# Fitting a nanobody to a bacterial MIP18 family-like domain

The target is a bacterial MIP18 family-like domain-containing protein, or possibly one domain of it: MNEKLIGAVLEKLREVMDPETGVDVVRMRLIENLVCDEDGDISYTFRPSSPLCPIAVPLAMEIIQAVSDVPGVNRQHMQVVDYVQADQLNALLKTILQS

The starting binder is a nanobody: ELQLVESGGGLVQAGGSLTVSCAASGFTGIVLLEGWSRQAPGKERELVAAIDIFDVTAYADTVKGRFTISRDNAKNTLYLQMNSLKPEDTAMYYCAKDVRGGGRTARYWGQGTQVTVSG

The two are predicted to dock like this:
């Protein structure tokens, strides 16, 4: 497990604000189960603040961009949960984040 | 290649209405978020309206209730209906695809269409 890379990702994610609350996604606990393997492949869960969150897609894109900007991150996988369109969004993200 | 061409800009009196359009051609990818940004002289570009792949819309507070974003997927065309226009709405209006950075950036931008509101 790459603890230094995980820490760098969390620090970067503190720059990503939920526009409705003005609080970063880490303090809002929207990012769960962040893990990184030896190759720099990172996986995490995104849980929007509600199942009907109107900013879920734009916020997911901000999170993805922030993670990709951290040096050492190779691939990333985001699993969206507790969102009304989670299954469809997860399928689209798998296509987009495929390398 | 993806090309975005805005049209429909022009001169309009305060209180009037205008529709701007963005035609996309050569588009083959998945875009989760697209929208309209504007830039007035001496100001930063700002996102005024966005629509996601699930048709959920969002608007800047300054245009909420006056502007409506819509999309015709059959024509690959994005629209912005602007009502109750004010002189402060005067700007170059750009359509954007793959919007990021809270609207500050996007992967694809059109060339823009000028909207000028007088009075």
């Amino acid at each position: 497990m790459n603890e230094k890379l995980i820490g760098a990702v969390l620090e970067k994610l503190r720059e990503v604000m939920d526009p409705e609350t003005g609080v970063d996604v880490v303090r809002m606990r929207l990012i769960e189960n962040l893990v990184c393997d030896e190759d720099g492949d990172i996986s995490y869960t995104f849980r929007p603040s509600s199942p009907l969150c109107p900013i879920a897609v734009p916020l997911a894109m901000e999170i993805i961009q922030a993670v990709s900007d951290v040096p050492g991150v190779n691939r990333q996988h985001m699993q969206v949960v507790d969102y009304v369109q989670a299954d469809q969004l997860n399928a689209l993200l798998k296509t987009i984040l495929q390398s | 290649e993806l090309q975005l061409v805005e049209s429909g800009g022009g001169l309009v009196q305060a209180g009037g209405s205008l529709t701007v359009s963005c035609a996309a051609s050569g588009f083959t990818g998945i875009v989760l978020l697209e929208g309209w940004s504007r830039q007035a002289p001496g100001k930063e570009r700002e996102l005024v309206a966005a629509i996601d792949i699930f048709d959920v819309t969002a608007y800047a507070d300054t245009v909420k209730g006056r502007f409506t974003i819509s999309r015709d997927n059959a024509k690959n065309t994005l629209y912005l209906q602007m009502n109750s226009l004010k002189p402060e709405d005067t700007a170059m209006y750009y359509c954007a695809k793959d919007v990021r950075g809270g609207g500050r950036t996007a992967r694809y931008w059109g060339q823009g269409t000028q909207v000028t509101v007088s009075g």

The site combines helices and loops. Target P54, V57, P58, M61, L89, L92 and I96 offer nonpolar surface, alongside polar E62, Q65, Q85 and Q88. Numbering runs sequentially along each chain and follows no antibody scheme.

All structures and effects on binding are computed, not measured, with each outcome reflecting how a model scores the interface. Each mutant is made from, and compared with, the current lead, initially the starting nanobody.

## CDR1 and the surface around target P58 and M61

The first mutant combines L32R, R100W and G101A, and scores far below the starting design. Originally, binder L32 rests against target M61, L89, L92 and I96, while R100 touches target M61 and hydrogen-bonds to Q65. The G101 backbone bonds to target E62. The mutant cannot be placed reliably. A charge in leucine's nonpolar surroundings is a plausible cause, although the three mutations cannot be separated.

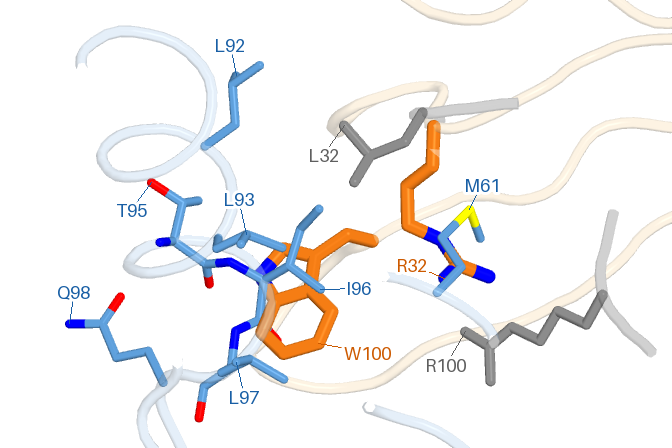
L32R and R100W laid onto the earlier pose near target M61, L92 and I96, with old side chains gray, new ones orange and target residues blue. These views use one predicted model apiece and draw its polar contacts as dashes; the description keeps to bonds found in a majority of the models.

L33Y alone makes predicted binding much stronger. Leucine touches target P58 and M61, whereas tyrosine keeps only P58, and the backbone of binder G102 loses its hydrogen bond to target E62. These contacts do not explain the gain, though aromatic rings often sit well against proline. This mutant becomes the current lead.

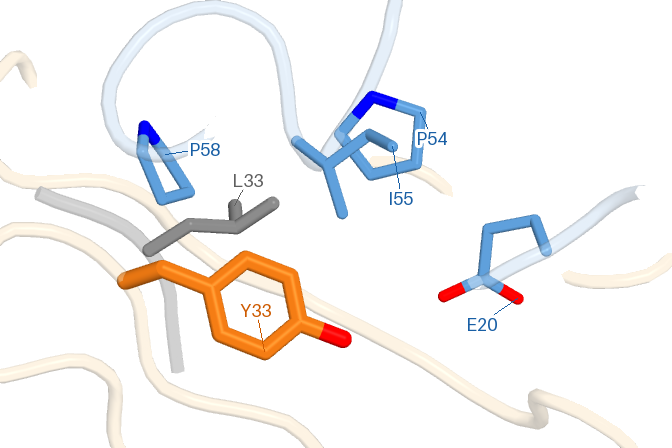
L33Y near target P54, I55 and P58, with the old binder laid onto the new pose.

Y33N is predicted to be severely damaging. It removes the ring lying against target P58, and no dependable pose emerges. Asparagine is probably too small and polar to cover this surface.

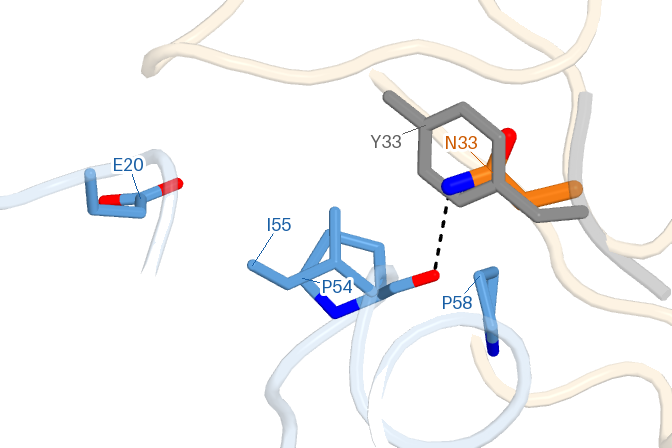
Y33N beside target E20, P54, I55 and P58.

## CDR2, CDR3 and their neighbors

Together, G103V, R104T and R107D score far below the current lead. None of the original residues holds a steady target contact, and the mutant's placement is uncertain, so contacts offer no explanation. Losing a flexible glycine and positive charge may alter how CDR3 behaves.

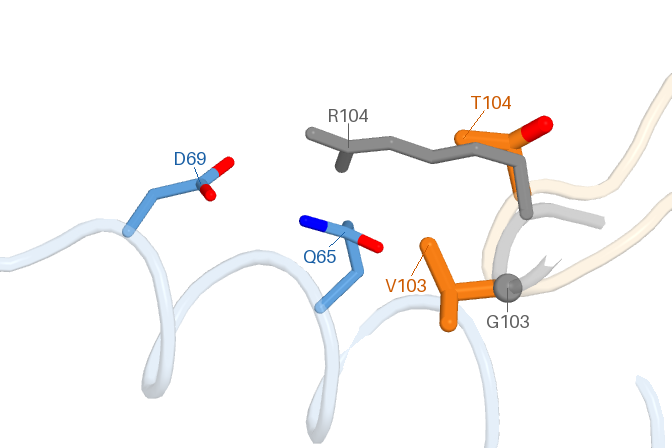
G103V and R104T near target Q65 and D69.

The combination D52N, A58L and R100L is expected to reduce affinity. Binder D52 lies against target V57; asparagine keeps that contact, touches target P54, and hydrogen-bonds to its backbone and to Y83. Binder L58 newly reaches target P54. Where R100 only grazes target M61 and Q65, leucine meets M61 and I96, and binder R104 gains contact with Q65. The added contacts leave the decline unexplained: a busier interface need not score higher.

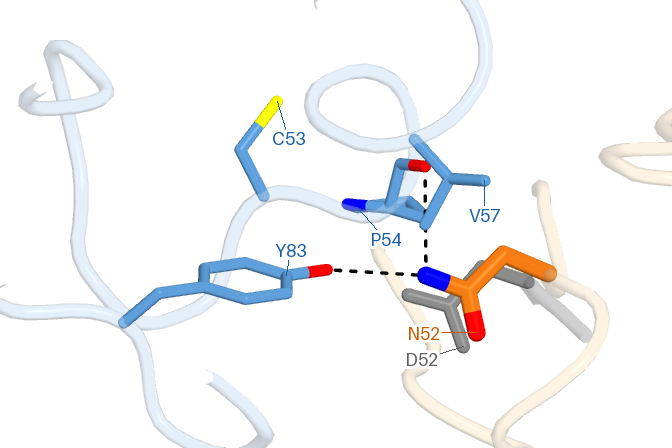
D52N among target C53, P54, V57 and Y83.

With F54L, predicted binding is much weaker. The binder's phenylalanine nestles among target V57, Q85, Q88, L89 and L92, and the leucine mutant has no reliable pose. Since leucine is also hydrophobic, the ring's size and flat shape probably matter.

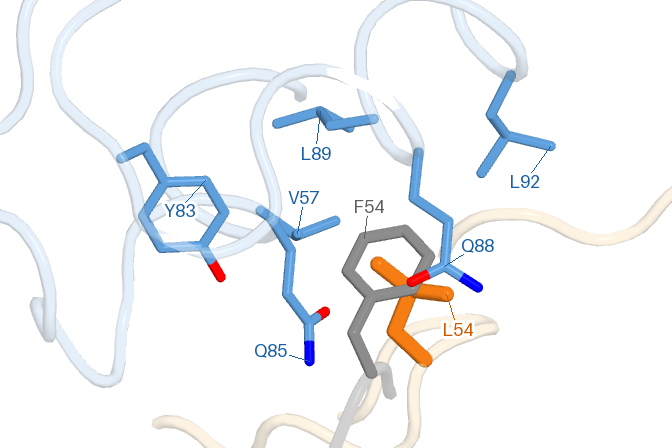
F54L among target V57, Y83, Q85, Q88, L89 and L92.

A mutant carrying Y33W, F54R and G103S is far inferior by the score. It enlarges the ring on target P58, puts a charge where binder F54 sits, and changes a glycine with no steady contact. Its pose is unresolved. Given F54L, losing phenylalanine is a reasonable suspect, and tryptophan cannot be judged separately.

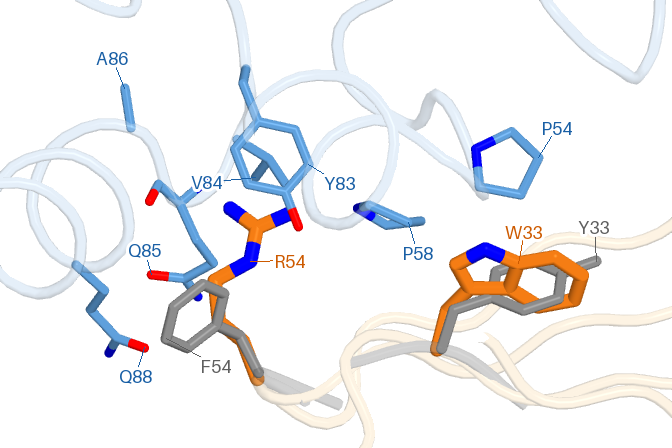
F54R and Y33W laid onto the earlier pose near target P54, P58, Y83, Q85 and Q88.

Pairing A58K with T105R is expected to reduce affinity sharply. Neither original residue consistently touches the target, and the model cannot settle on a complex. Leucine at binder position 58 reached target P54, so lysine might bring a charge against that nonpolar ring, but this is conjecture.

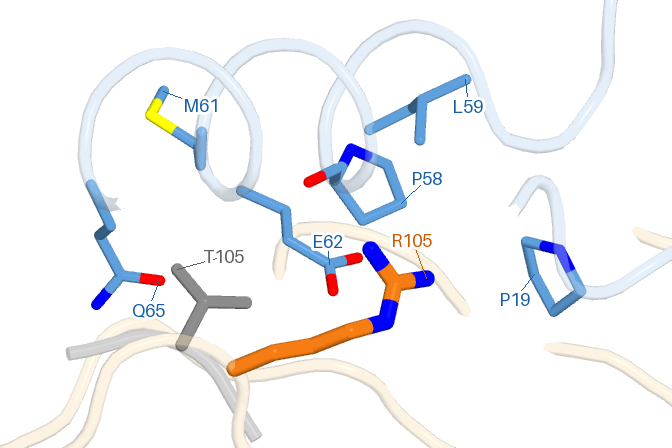
T105R laid onto the earlier pose near target P58, M61, E62 and Q65.

Y33F with T105I scores far below the current lead. Binder Y33 contacts target P58, T105 has no steady partner, and the mutant lacks a trustworthy pose. Either the tyrosine hydroxyl matters or isoleucine disturbs CDR3, or perhaps both.

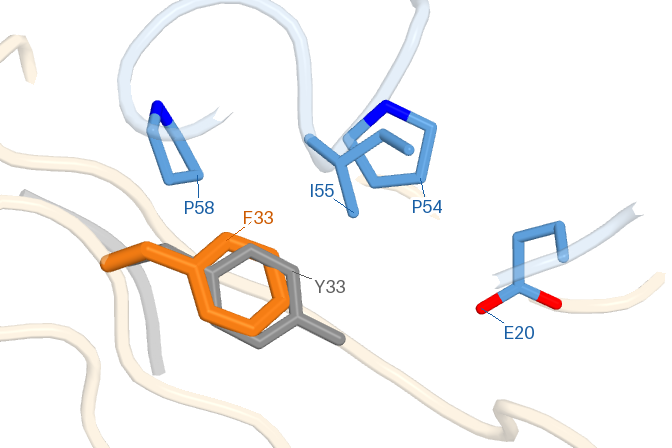
Y33F beside target E20, P54, I55 and P58.

The D98Y and R100F mutant is inferior by the score. Tyrosine reaches target P58, where aspartate had no steady contact, and phenylalanine trades arginine's glancing contacts for packing against target M61 and I96. Nothing in these contacts accounts for the loss, although binder Y98 might compete with Y33 for room on the proline.

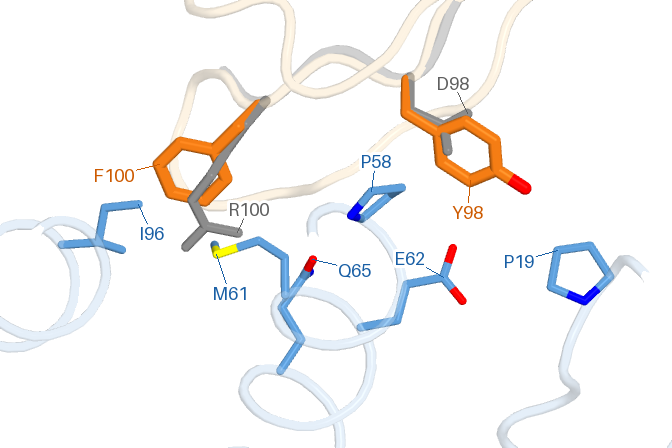
R100F and D98Y near target P58, M61, Q65 and I96.

D52I is predicted to be highly damaging. Aspartate sits against target V57, while the isoleucine mutant cannot be positioned with confidence. A nonpolar neighbor does not guarantee that a nonpolar replacement fits; the branched side chain may distort CDR2. The current lead still carries only L33Y.

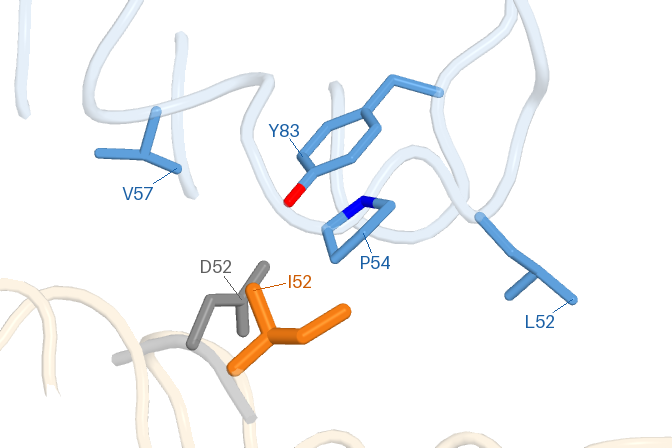
D52I near target L52, P54, V57 and Y83.

## CDR3 along the target helix from M61 to D69

Combining R100F, T105R and A106R is predicted to be advantageous. Binder F100 covers target M61 and I96, a nonpolar pair suited to its ring, where arginine only brushed M61 and Q65. Unlike threonine, R105 engages the target: it lies along P58 and E62, forms a salt bridge with E62, and makes a backbone hydrogen bond with Q65. Binder R104 also gains contact with target Q65, while position 106 remains without a steady partner.

All three mutations enter the current lead. R100F and T105R each appeared earlier in a lower-scoring mutant, which shows why a combination's result cannot be assigned to each of its members.

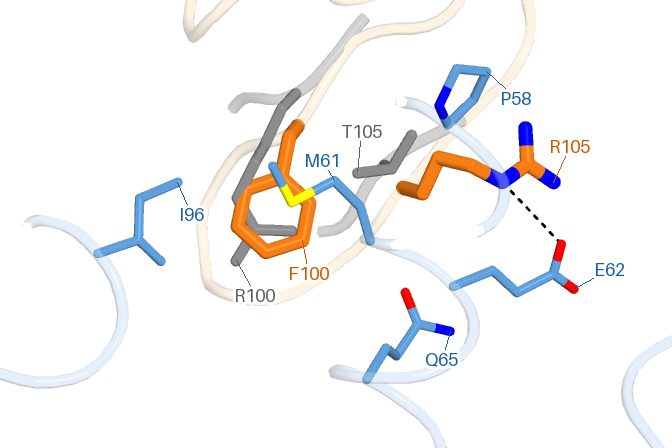
R100F and T105R with target P58, M61, E62, Q65 and I96.

R104N makes predicted binding much weaker. In the current lead, this arginine lies against target Q65 and forms a salt bridge with D69. Asparagine offers only a hydrogen bond to Q65, and binder L32 loses contact with target P58. Arginine's reach and charge both appear useful here.

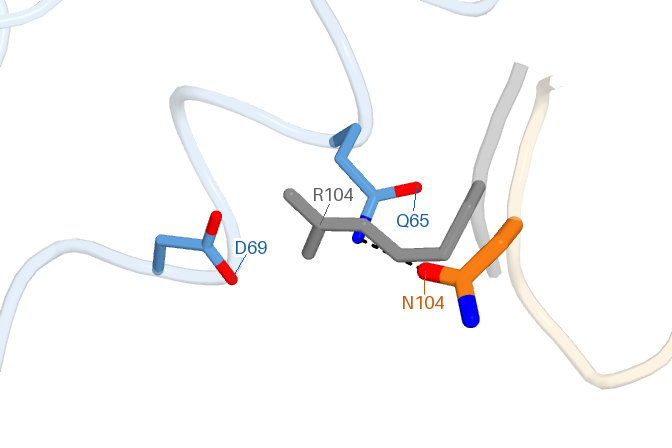
R104N beside target Q65 and D69.

F100P scores far below the current lead. Phenylalanine spans target M61 and I96, but proline scarcely reaches I96, and binder R105 loses its backbone hydrogen bond with target Q65. Proline probably both removes nonpolar coverage and constrains the loop.

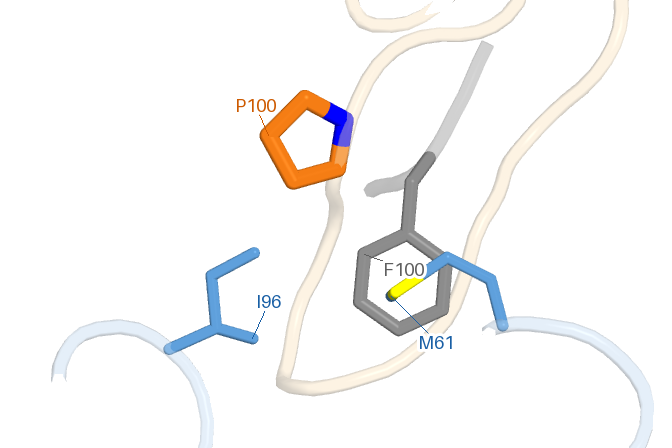
F100P beside target M61 and I96.

## The loops around target V57 and P58

Restoring two starting residues through Y33L and R105T is expected to reduce affinity greatly. Binder Y33 now touches target P54, I55 and P58, and leucine does the same. Threonine, however, merely grazes target M61, giving up arginine's interactions with P58, E62 and Q65. The visible loss is at binder position 105, though the earlier L33Y result suggests both reversions contribute.

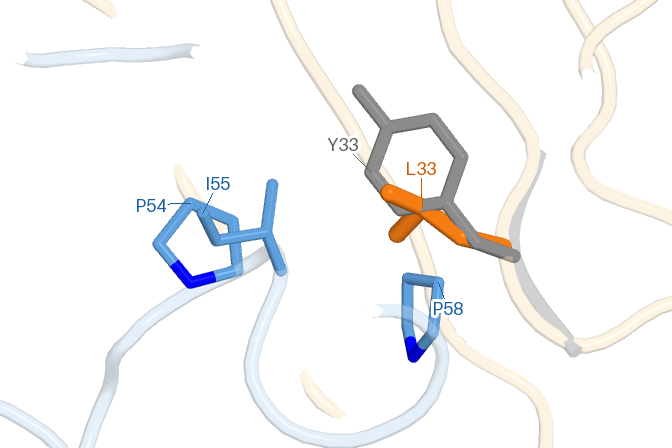
Y33L against target P54, I55 and P58.

The I53M and G101S mutant is superior by the score. Isoleucine touches target V57, while the longer, flexible methionine also reaches target L92, which binder F54 ceases to contact. Neither glycine nor serine at position 101 has a steady partner. Methionine may fill the space better, but serine could also influence loop shape. Both are carried into the current lead.

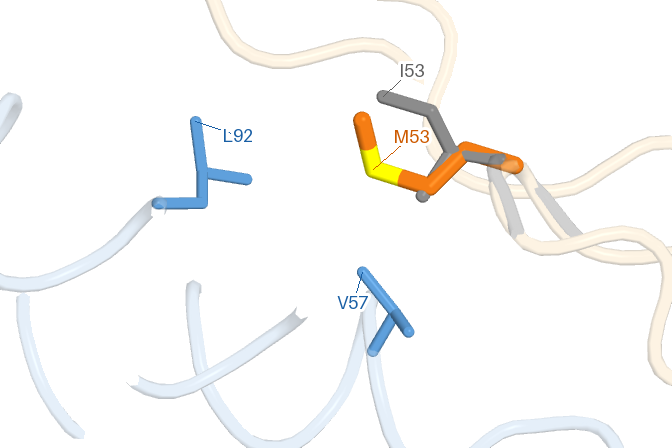
I53M with target V57 and L92.

Y33L, R105T and R106P together are predicted to be strongly damaging. Leucine again retains tyrosine's target neighbors, while threonine loses the salt bridge to target E62 and only skims P58 and M61. Position 106 has no steady contact before or after, but binder F100 loses target I96, suggesting a shift in CDR3.

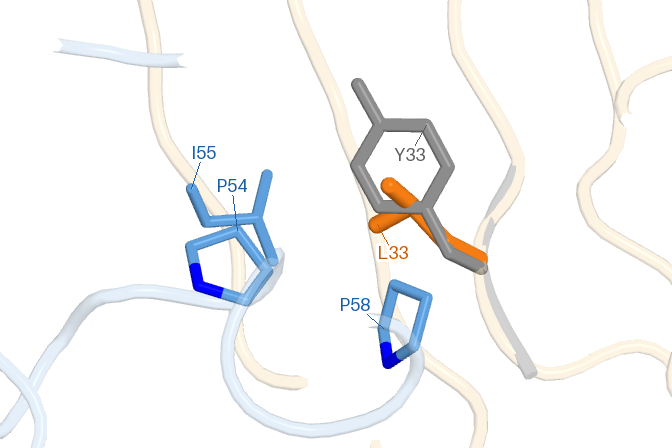
Y33L near target P54, I55 and P58.

With L32F, D98N and R105T, predicted binding is far weaker. Binder F32 keeps leucine's contacts with target V57, P58 and M61, while N98 loosens aspartate's contact with P58. T105 touches target M61 and hydrogen-bonds to Q65, but lacks the E62 salt bridge. Binder Y33 also loses target P54 and I55, and binder F54 loses target Y83. Every R105T mutant scores poorly, consistent with a valuable salt bridge, although none isolates it.

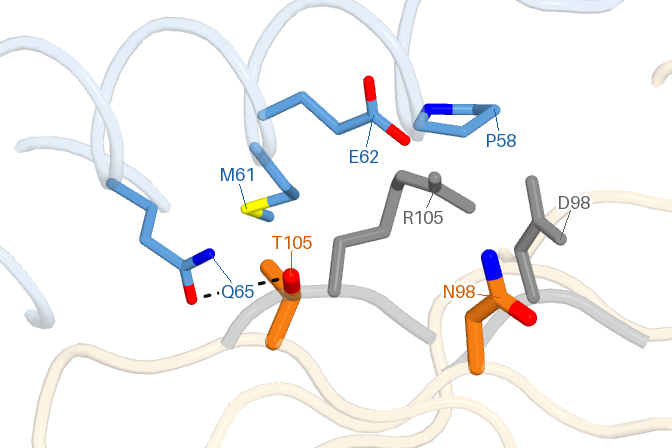
R105T and D98N near target P58, M61, E62 and Q65.

## The whole interface

The best design carries L33Y, I53M, R100F, G101S, T105R and A106R. It scores far above the start and has a confidently predicted interface.

Its sequence is: ELQLVESGGGLVQAGGSLTVSCAASGFTGIVLYEGWSRQAPGKERELVAAIDMFDVTAYADTVKGRFTISRDNAKNTLYLQMNSLKPEDTAMYYCAKDVFSGGRRRRYWGQGTQVTVSG

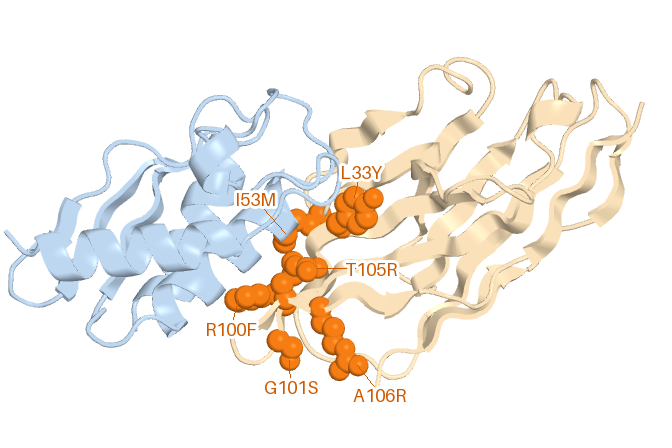
The final complex, with the target pale blue, the binder pale orange and side chains that differ from the start as orange spheres.

The predictions favor aromatic side chains at three binder positions: tyrosine at 33 over target P54, I55 and P58; phenylalanine at 54 against target V57, Y83, Q85, Q88 and L89; and phenylalanine at 100 across target M61 and I96. Binder L32, M53, V56 and A58 extend the nonpolar packing, while the short, polar D52 hydrogen-bonds to target Y83. Along the helix's acidic stretch, the predictions favor long, positive side chains, pairing binder R104 with target D69 and binder R105 with target E62.

Single mutations argue against leucine or asparagine at binder position 33, isoleucine at 52, leucine at 54, proline at 100 and asparagine at 104. Positive charge at 32, 54 or 58 and a return to threonine at 105 also look unfavorable, though that evidence comes only from combined mutations.